# Reshaping a minibinder for a Chloroflexota NIPSNAP protein

The target was a NIPSNAP domain-containing protein from Chloroflexota.

Target sequence: MIYEERRTLAHAKSTDEYLEYCRSEYWPKLRAEGGQTLCLLSGLIGDPENQFLQITGFEDAAGWEAAQGRVGPAPQGVVESESVRLLRPIASRPKPLVPDEDRRPVYGCRRFFIDPADLSDFVDSSENGIWPRIESQGACILGLWTTVVATQPMGILLLTGYHSPTHWEETRVTSTQQTNVDQTLLQQESPLRNRRADIAQKTWVRLMRAHWG

Starting minibinder sequence: SDAFFDEAVRIALRRFKVIFGSPGSDSVPISEDEAVEFFRRLRERAPQSGDDDDAASSARYAALAAEASKQPSPLAEQFEQLFEHFDRLFYR

Predicted starting complex, target first:
Amino acid sequence: MIYEERRTLAHAKSTDEYLEYCRSEYWPKLRAEGGQTLCLLSGLIGDPENQFLQITGFEDAAGWEAAQGRVGPAPQGVVESESVRLLRPIASRPKPLVPDEDRRPVYGCRRFFIDPADLSDFVDSSENGIWPRIESQGACILGLWTTVVATQPMGILLLTGYHSPTHWEETRVTSTQQTNVDQTLLQQESPLRNRRADIAQKTWVRLMRAHWG
Amino acid sequence: SDAFFDEAVRIALRRFKVIFGSPGSDSVPISEDEAVEFFRRLRERAPQSGDDDDAASSARYAALAAEASKQPSPLAEQFEQLFEHFDRLFYR
Repeated sequence: MIYEERRTLAHAKSTDEYLEYCRSEYWPKLRAEGGQTLCLLSGLIGDPENQFLQITGFEDAAGWEAAQGRVGPAPQGVVESESVRLLRPIASRPKPLVPDEDRRPVYGCRRFFIDPADLSDFVDSSENGIWPRIESQGACILGLWTTVVATQPMGILLLTGYHSPTHWEETRVTSTQQTNVDQTLLQQESPLRNRRADIAQKTWVRLMRAHWG
Repeated sequence: SDAFFDEAVRIALRRFKVIFGSPGSDSVPISEDEAVEFFRRLRERAPQSGDDDDAASSARYAALAAEASKQPSPLAEQFEQLFEHFDRLFYR
């Protein structure tokens, strides 16, 4: 699987029109061309509400290339600007399909920049350290990717689903709610979380709203 | 109305008051309604790009300075500190 990351800035008054375009035209045409949308997210905290992030799976790069020019454009006056990157999965997520019970209304969109030599430790620290603990608290990992076009340092995208901003805050290790978490998972997580933090040369997160359709 | 946005701002303020406030005193006199209104205005002034590059970041900090300058002098610095805490909460 290869993934398309599509970042779309809709005109501020056209957010609902962009969403309708995705549901009624873009997604059906994308499926007809072998693409499957994994998620559509919009800005909640850190990004404006008319900033969209869409992740679309394709079987391979040839399938993605064949779809170019056959899907879109959005109606005139809806999209102000748009950029596309190709992503490669680097961990056990994304799953081939996202079950309805794994869908969340709010996503943490976190980016990391690392030395490529540390990729194995980064993935291990995520899969065996942090993810088991936050999943025990009801978070859901949507995916972990790097860009197909190499950068130095290496760019990484993590999407994690939460039930709300309150739920997101409750899963922070600094949260007062951590007394209700399996202490074995916290002990297992601690050295791996510290290792992942040491690996990250630059990192940030945005909270985003999901649009499931 | 954006209930999730407002919720996130209130969380950031409550944590900020725990870290930088004093128990039993009003050392951080920003109300939840004031914080929500400030961050809504800041969101409206931020660049439309929503990009994570340096130009977008610089524009967001310029918008912060503009909105903070509208506050009474004692609160302006606290609103800037609240934004820095909000930034750490989401970046770190």

All structures, and all verdicts on whether a substitution strengthened, weakened or maintained binding, were computed rather than measured.

## 1. S49G and Q71E

The first mutant changed two binder loop residues: Ser49, which grazed target Gln51, and Gln71, which had no lasting target contact. It ranked lower than the starting design, which remained the parent sequence, meaning the best design so far and the basis for the next mutant. No reliable bound structure emerged, and the sparse original contacts did not explain why.

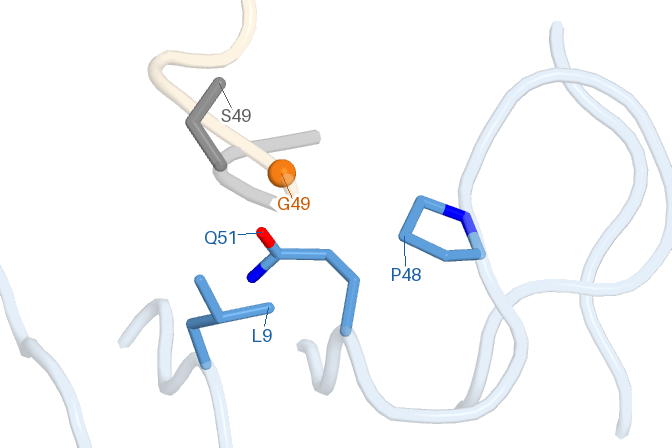
S49G, with the old residue in gray, the new one in orange, and target Leu9, Pro48 and Gln51 in blue. Dashes in these pictures mark polar contacts in a single prediction; a bond that most other predictions lack is treated as absent in the text.

## 2. R15V and D51A

Binder Arg15, in helix 1, packed against target Glu169 and formed a salt bridge with it, while binder loop residue Asp51 paired with target Arg7. Replacing both was expected to reduce affinity, so the parent sequence stayed. The mutant could not be placed confidently on the target, plausibly because neither valine nor alanine can sustain a salt bridge.

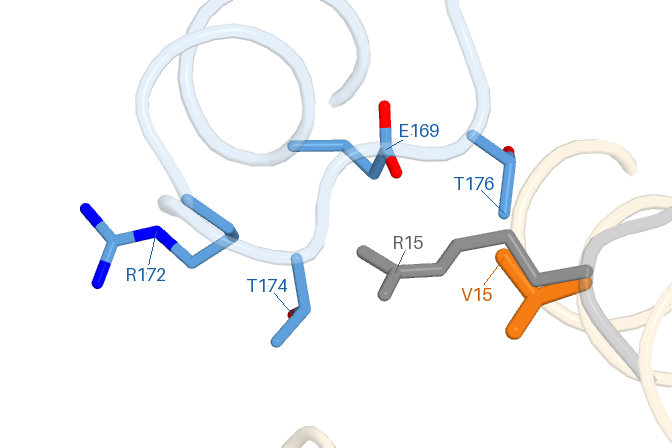
R15V beside target Glu169, Arg172, Thr174 and Thr176.

## 3. E7V and R15K

In binder helix 1, Glu7 rested on target Pro165 and hydrogen-bonded to the side chain and backbone of target Thr166, while Arg15 paired with target Glu169. This mutant was predicted to bind worse and was dropped. Its binding mode was uncertain. Valine cannot make glutamate's hydrogen bonds, and lysine, although positive, may have lacked arginine's reach.

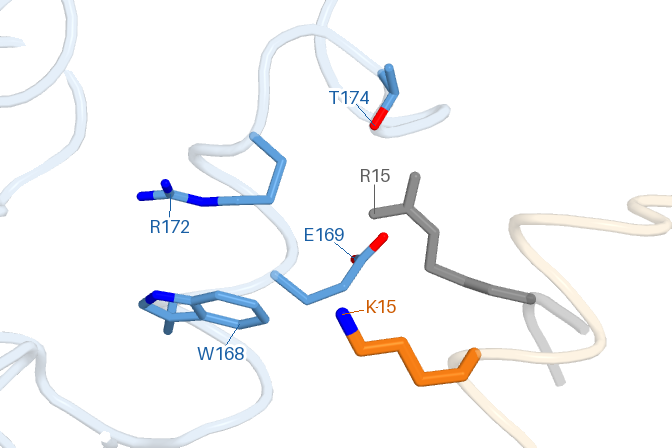
R15K laid onto the parent's pose, near target Trp168, Glu169 and Arg172.

## 4. S49D and R60S

Binder Ser49 lay at the fringe of the interface by target Gln51, and Arg60, in binder helix 3, sat near the like-charged target Arg206. The mutant ranked lower and was set aside, with no convincing docked arrangement. Any relief from repulsion may have been outweighed by adding a negative charge to an already acidic binder loop.

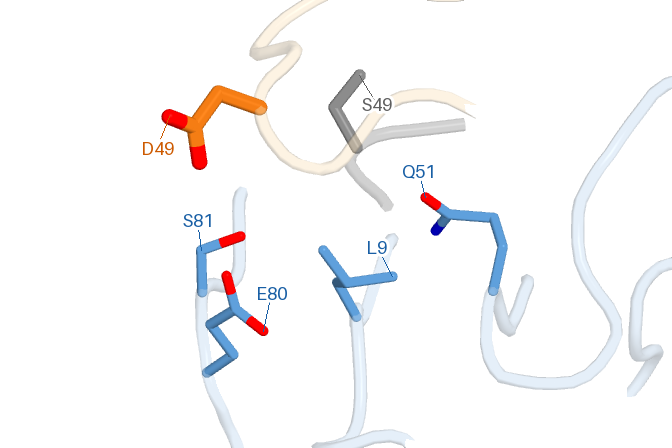
S49D with target Leu9, Gln51, Glu80 and Ser81.

## 5. R15A and Y91Q

These substitutions replaced binder Arg15, the partner of target Glu169, and Tyr91, in the binder's terminal loop, which brushed target Trp204, Val205 and Arg206. They were predicted to destabilize the complex and were not kept. The binder's position became unclear, perhaps through loss of the salt bridge, the aromatic ring or both.

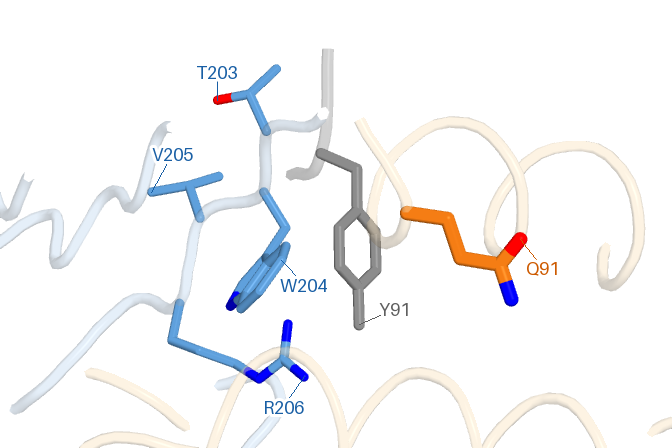
Y91Q superimposed on the parent's pose, by target Trp204, Val205 and Arg206.

## 6. E7R and L89D

Binder Glu7 hydrogen-bonded to target Thr166, and Leu89, in binder helix 4, lightly touched target Trp168. Predicted binding was worse, leaving the parent sequence in place. The new contacts could not be established, but arginine donates hydrogen bonds where glutamate accepts them, which probably made it a poor match at position 7.

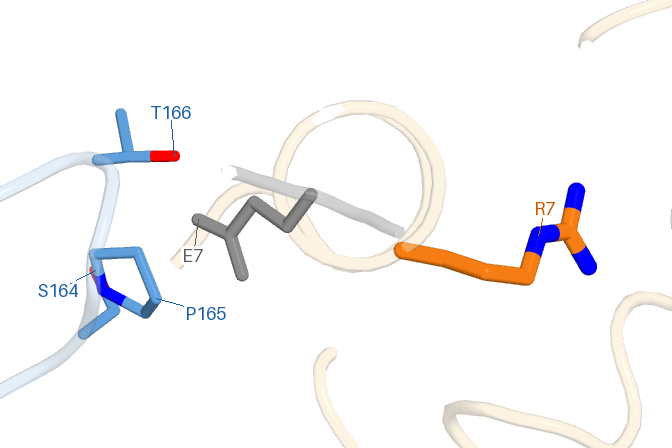
E7R next to target Ser164, Pro165 and Thr166.

## 7. F86E and L89I

Both substitutions fell in binder helix 4, where Phe86 lay against target Ile45 and Leu89 skimmed target Trp168. The pair was expected to reduce affinity and was discarded. No trustworthy complex was obtained. Putting a carboxylate against a hydrophobic isoleucine was a likely cost, though its effect could not be separated from that of L89I.

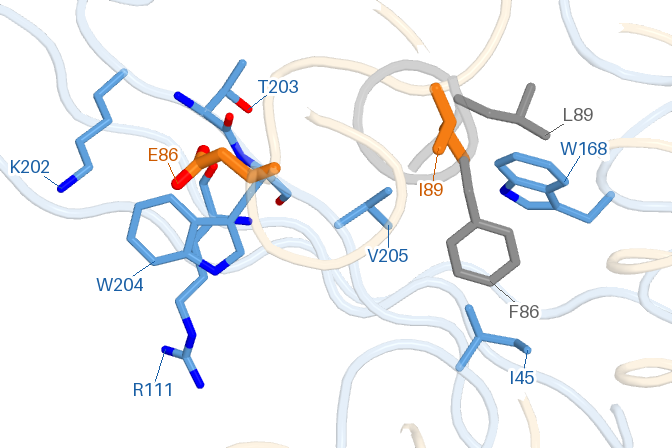
L89I and F86E laid onto the parent's pose, with target residues including Ile45, Trp168 and Trp204.

## 8. E7S and R60Q

Neutral polar residues replaced binder Glu7, which bonded to target Thr166, and binder Arg60, near target Arg206. The mutant ranked below the parent sequence and went no further. Its placement was unresolved; serine may have been too short to reach the hydrogen-bond partners of glutamate.

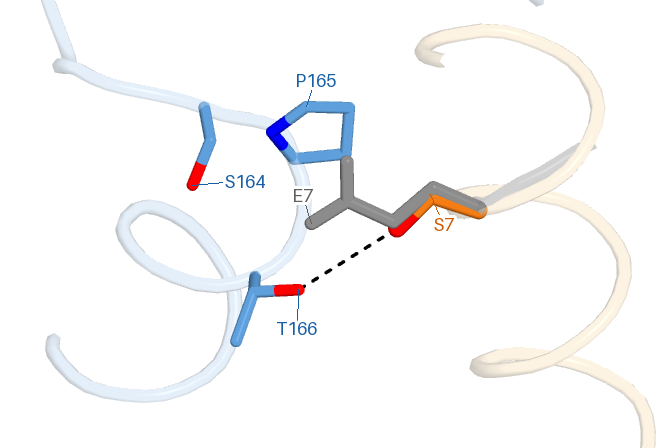
E7S alongside target Ser164, Pro165 and Thr166.

## 9. F4Y and L89R

Phe4, in binder helix 1, nestled among target Leu44, Pro105, Val106 and Pro165, while binder Leu89 only just reached target Trp168. The mutant was predicted to bind worse and was not retained. It had no well-defined bound position. Tyrosine's hydroxyl may have fitted poorly in the largely nonpolar pocket, and the added charge could also have contributed.

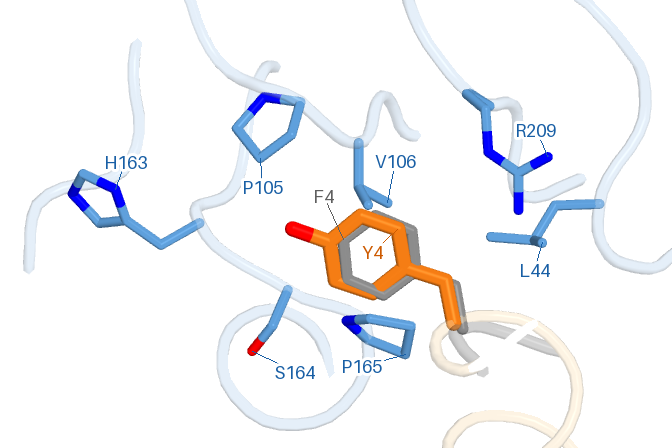
F4Y among target Leu44, Pro105, Val106 and Pro165.

## 10. R43H and D52W

Arg43, in binder helix 2, hydrogen-bonded to the backbone of target Gly43 and leaned on target Glu49. Binder loop residue Asp52 lay against target Trp204. The substitutions were predicted to destabilize the complex, so the parent sequence stood. With no dependable structure, histidine's shorter reach and tryptophan's bulk were both possible causes.

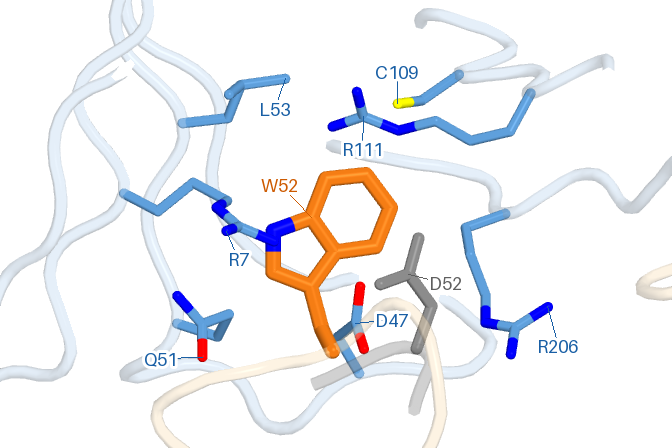
D52W with nearby target residues including Arg7, Asp47, Arg111 and Arg206.

## 11. A8L and R60A

Ala8, in binder helix 1, was tucked against target Ile45 and Pro165, and binder Arg60 neighbored target Arg206. This mutant ranked lower and was left behind. Its binding geometry was uncertain, but leucine may have crowded a space suited to a methyl group. Every mutant lacking Arg60 ranked lower, so that arginine may also have been useful despite its positive neighbor.

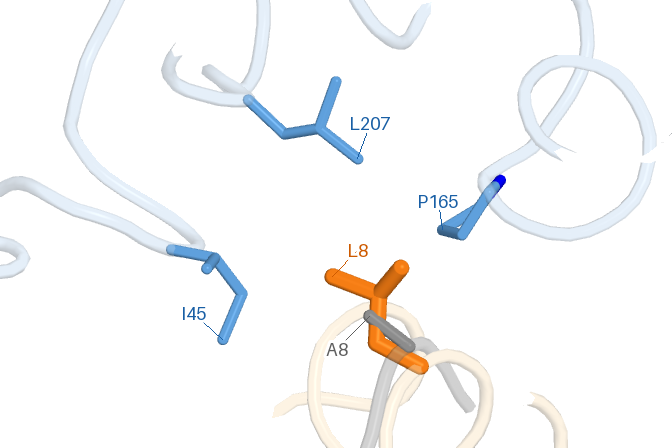
A8L facing target Ile45, Pro165 and Leu207.

## 12. F4W and I11Y

Two side chains grew in binder helix 1: Phe4, in the pocket by target Leu44 and Val106, and Ile11, which contacted target Pro165, Thr166 and Glu169. Affinity was expected to fall, and neither substitution was kept. The mutant found no convincing fit, possibly because larger rings held the helix away from the target.

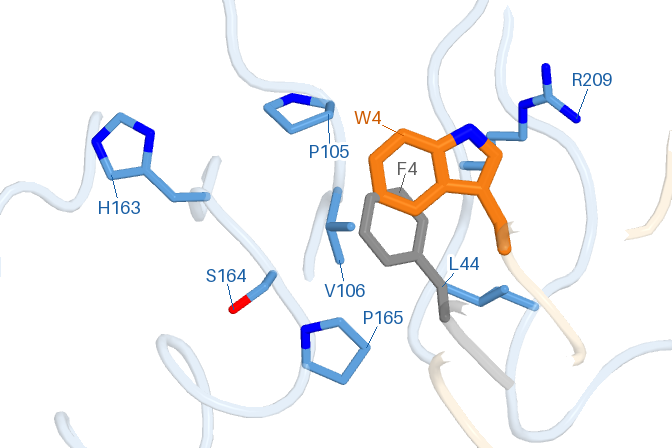
F4W surrounded by target Leu44, Pro105, Val106 and Pro165.

## 13. S49G and Y61R

Binder Ser49 made only glancing contact with target Gln51, and Tyr61, in binder helix 3, had no persistent target partner. This mutant was predicted to bind far better and became the parent sequence.

Gly49 brushed target Asp47, Pro48 and Gln51, while Arg61 made no steady contact. Elsewhere, binder Phe4 gained packing against target Ser164, binder Glu7 gained a hydrogen bond to that serine, and the backbone of binder Leu89 bonded to target Trp168. Packing was lost between binder Phe5 and target Leu44, and between binder Ala8 and target Ile45.

The new residues' own contacts did not explain the gain. Glycine may have let the loop adjust, or arginine may have altered how the binder's helices settled. S49G had also appeared in the lower-ranked first mutant, but neither substitution was tried alone.

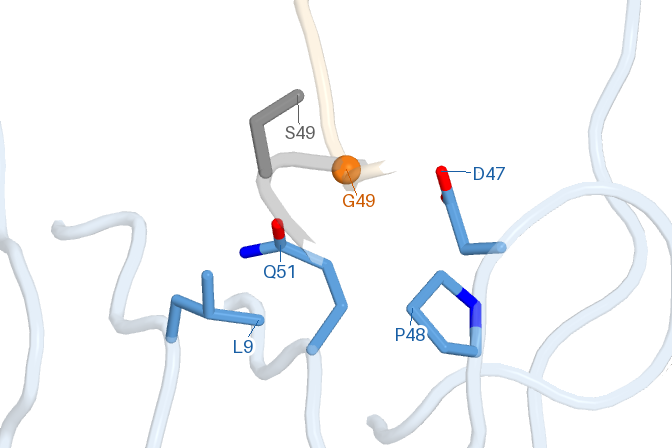
S49G near target Leu9, Asp47, Pro48 and Gln51.

## 14. L89R and Y91F

In the new parent sequence, Leu89 packed against target Glu169 as well as bonding to target Trp168. Binder Tyr91 covered target Ile45 and Gly46 and shared a backbone hydrogen bond with target Val205. The mutant ranked far lower and was dropped. It could not be docked reliably, suggesting that the added charge, the missing hydroxyl or both unsettled the binder's C-terminal end.

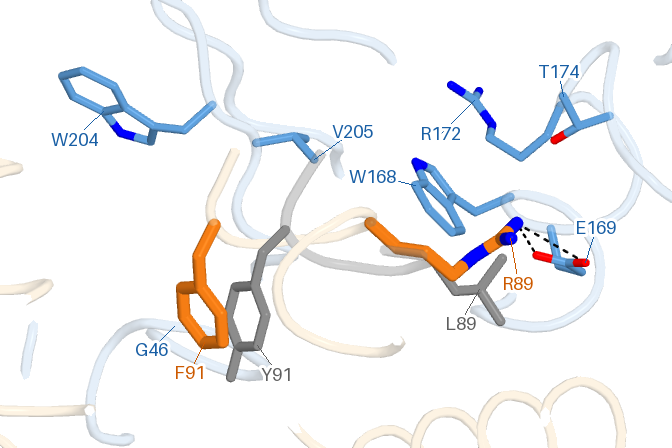
Y91F and L89R with target Gly46, Trp168, Glu169 and Val205.

## 15. D51K and F86W

Binder Asp51 formed salt bridges with target Arg7 and Arg85, and binder Phe86 rested on target Ile45. These substitutions were expected to reduce affinity sharply and were not adopted.

Binder Trp86 still packed against target Ile45, and binder Ala8 regained contact there, but Lys51 merely grazed target Arg206. Binder Asp53 lost its contacts with target Trp204 and Arg206, and binder Asp54 lost its salt bridge to target Lys202. The charge reversal probably dislodged this acidic stretch from the target's positive surface.

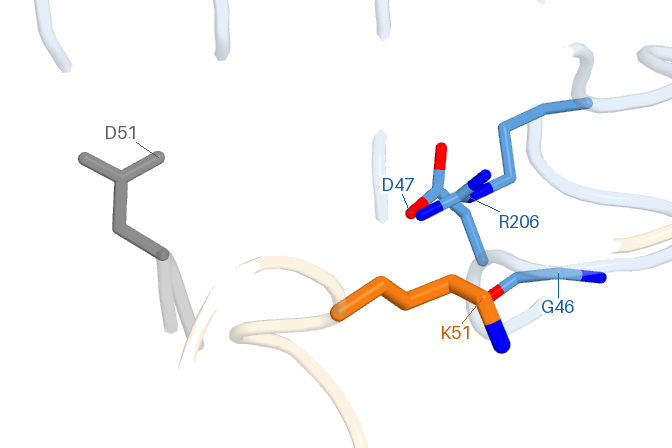
D51K, with the old binder laid onto the new pose, near target Gly46, Asp47 and Arg206.

## 16. D54N and L89H

Asp54, in binder helix 3, paired with target Lys202, while binder Leu89 engaged target Trp168 and Glu169. The mutant was predicted to bind much worse, so the parent sequence was unchanged.

Asn54 had no stable target partner, whereas His89 packed against target Glu169 and hydrogen-bonded to it, without the backbone bond to target Trp168. Binder Arg43 gained a hydrogen bond to the backbone of target Leu44, and binder Ala8 lost contact with target Pro165. The new bonds apparently could not repay the lost salt bridge and other contacts.

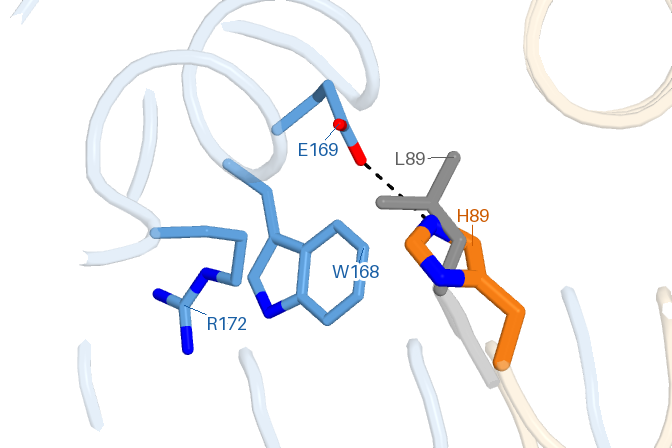
L89H beside target Trp168, Glu169 and Arg172.

## 17. F4Y and Q48F

Binder Phe4 sat among target Leu44, Pro105, Val106, Ser164 and Pro165, and binder loop residue Gln48 made marginal contact with target Leu9. The pair was predicted to destabilize the complex greatly and was discarded. No credible bound model resulted. This second setback involving F4Y suggested that the pocket disfavored a hydroxyl, although another substitution accompanied it both times.

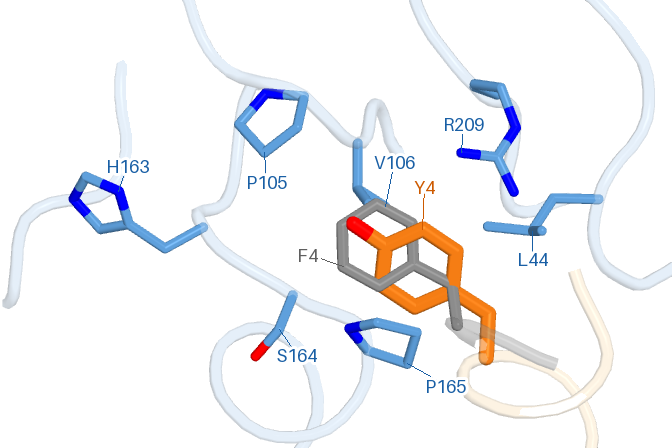
F4Y with target Leu44, Pro105, Val106, Ser164 and Pro165.

## 18. D53E and Q71E

Asp53, in binder helix 3, lay against target Trp204 and formed a salt bridge with target Arg206; binder Gln71 had no regular target contact. The substitutions were expected to enhance affinity, and both were carried forward.

Glu53 kept the same partners, and Glu71 found none, so the contacts did not explain the improvement. Glutamate's extra methylene may have eased the salt bridge geometry, or the added negative charge at position 71 may have helped indirectly.

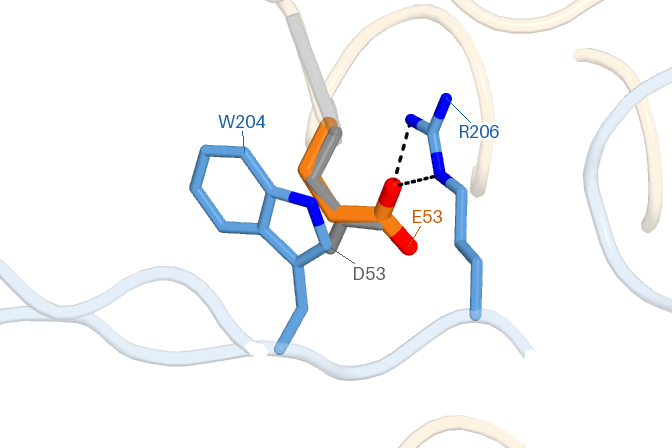
D53E against target Trp204 and Arg206.

## The resulting design

Mutant 18 was the best overall. It carried S49G, D53E, Y61R and Q71E, ranked far higher than the starting design and had a confidently predicted interface.

Final sequence: SDAFFDEAVRIALRRFKVIFGSPGSDSVPISEDEAVEFFRRLRERAPQGGDDEDAASSARRAALAAEASKEPSPLAEQFEQLFEHFDRLFYR

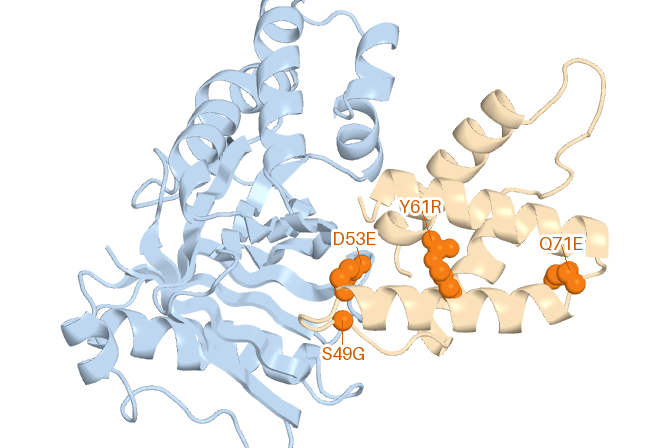
The final complex, with the target in pale blue, the binder in pale orange and side chains that differ from the start as orange spheres.

## What this target wants from a binder

Because substitutions came in pairs, preferences at single positions remained inferences. In binder helix 1, the predictions favored phenylalanine at position 4 for the pocket formed by target Leu44, Pro105, Val106 and Pro165. They also favored glutamate at 7 to hydrogen-bond with target Ser164 and Thr166, a small residue at 8, isoleucine at 11, and arginine at 15 opposite target Glu169.

At the binder's other end, aromatic Phe86, Phe90 and Tyr91 gathered around target Ile45, with Phe90, which was never varied, also reaching target Trp168 and Leu207. Every mutant that replaced binder Leu89 ranked lower.

Between these regions, the predictions favored a flexible glycine at 49 followed by acidic side chains: binder Asp51, Glu53 and Asp54 paired with target Arg85, Arg206 and Lys202, respectively. Binder Asp2 and Arg43 added salt bridges to target Arg209 and Glu49.

The predictions argued against enlarging the closely packed residues of helix 1, giving up the polar contacts of binder Glu7 or Arg15, putting charges at binder positions 86 or 89, and neutralizing or reversing the acidic stretch.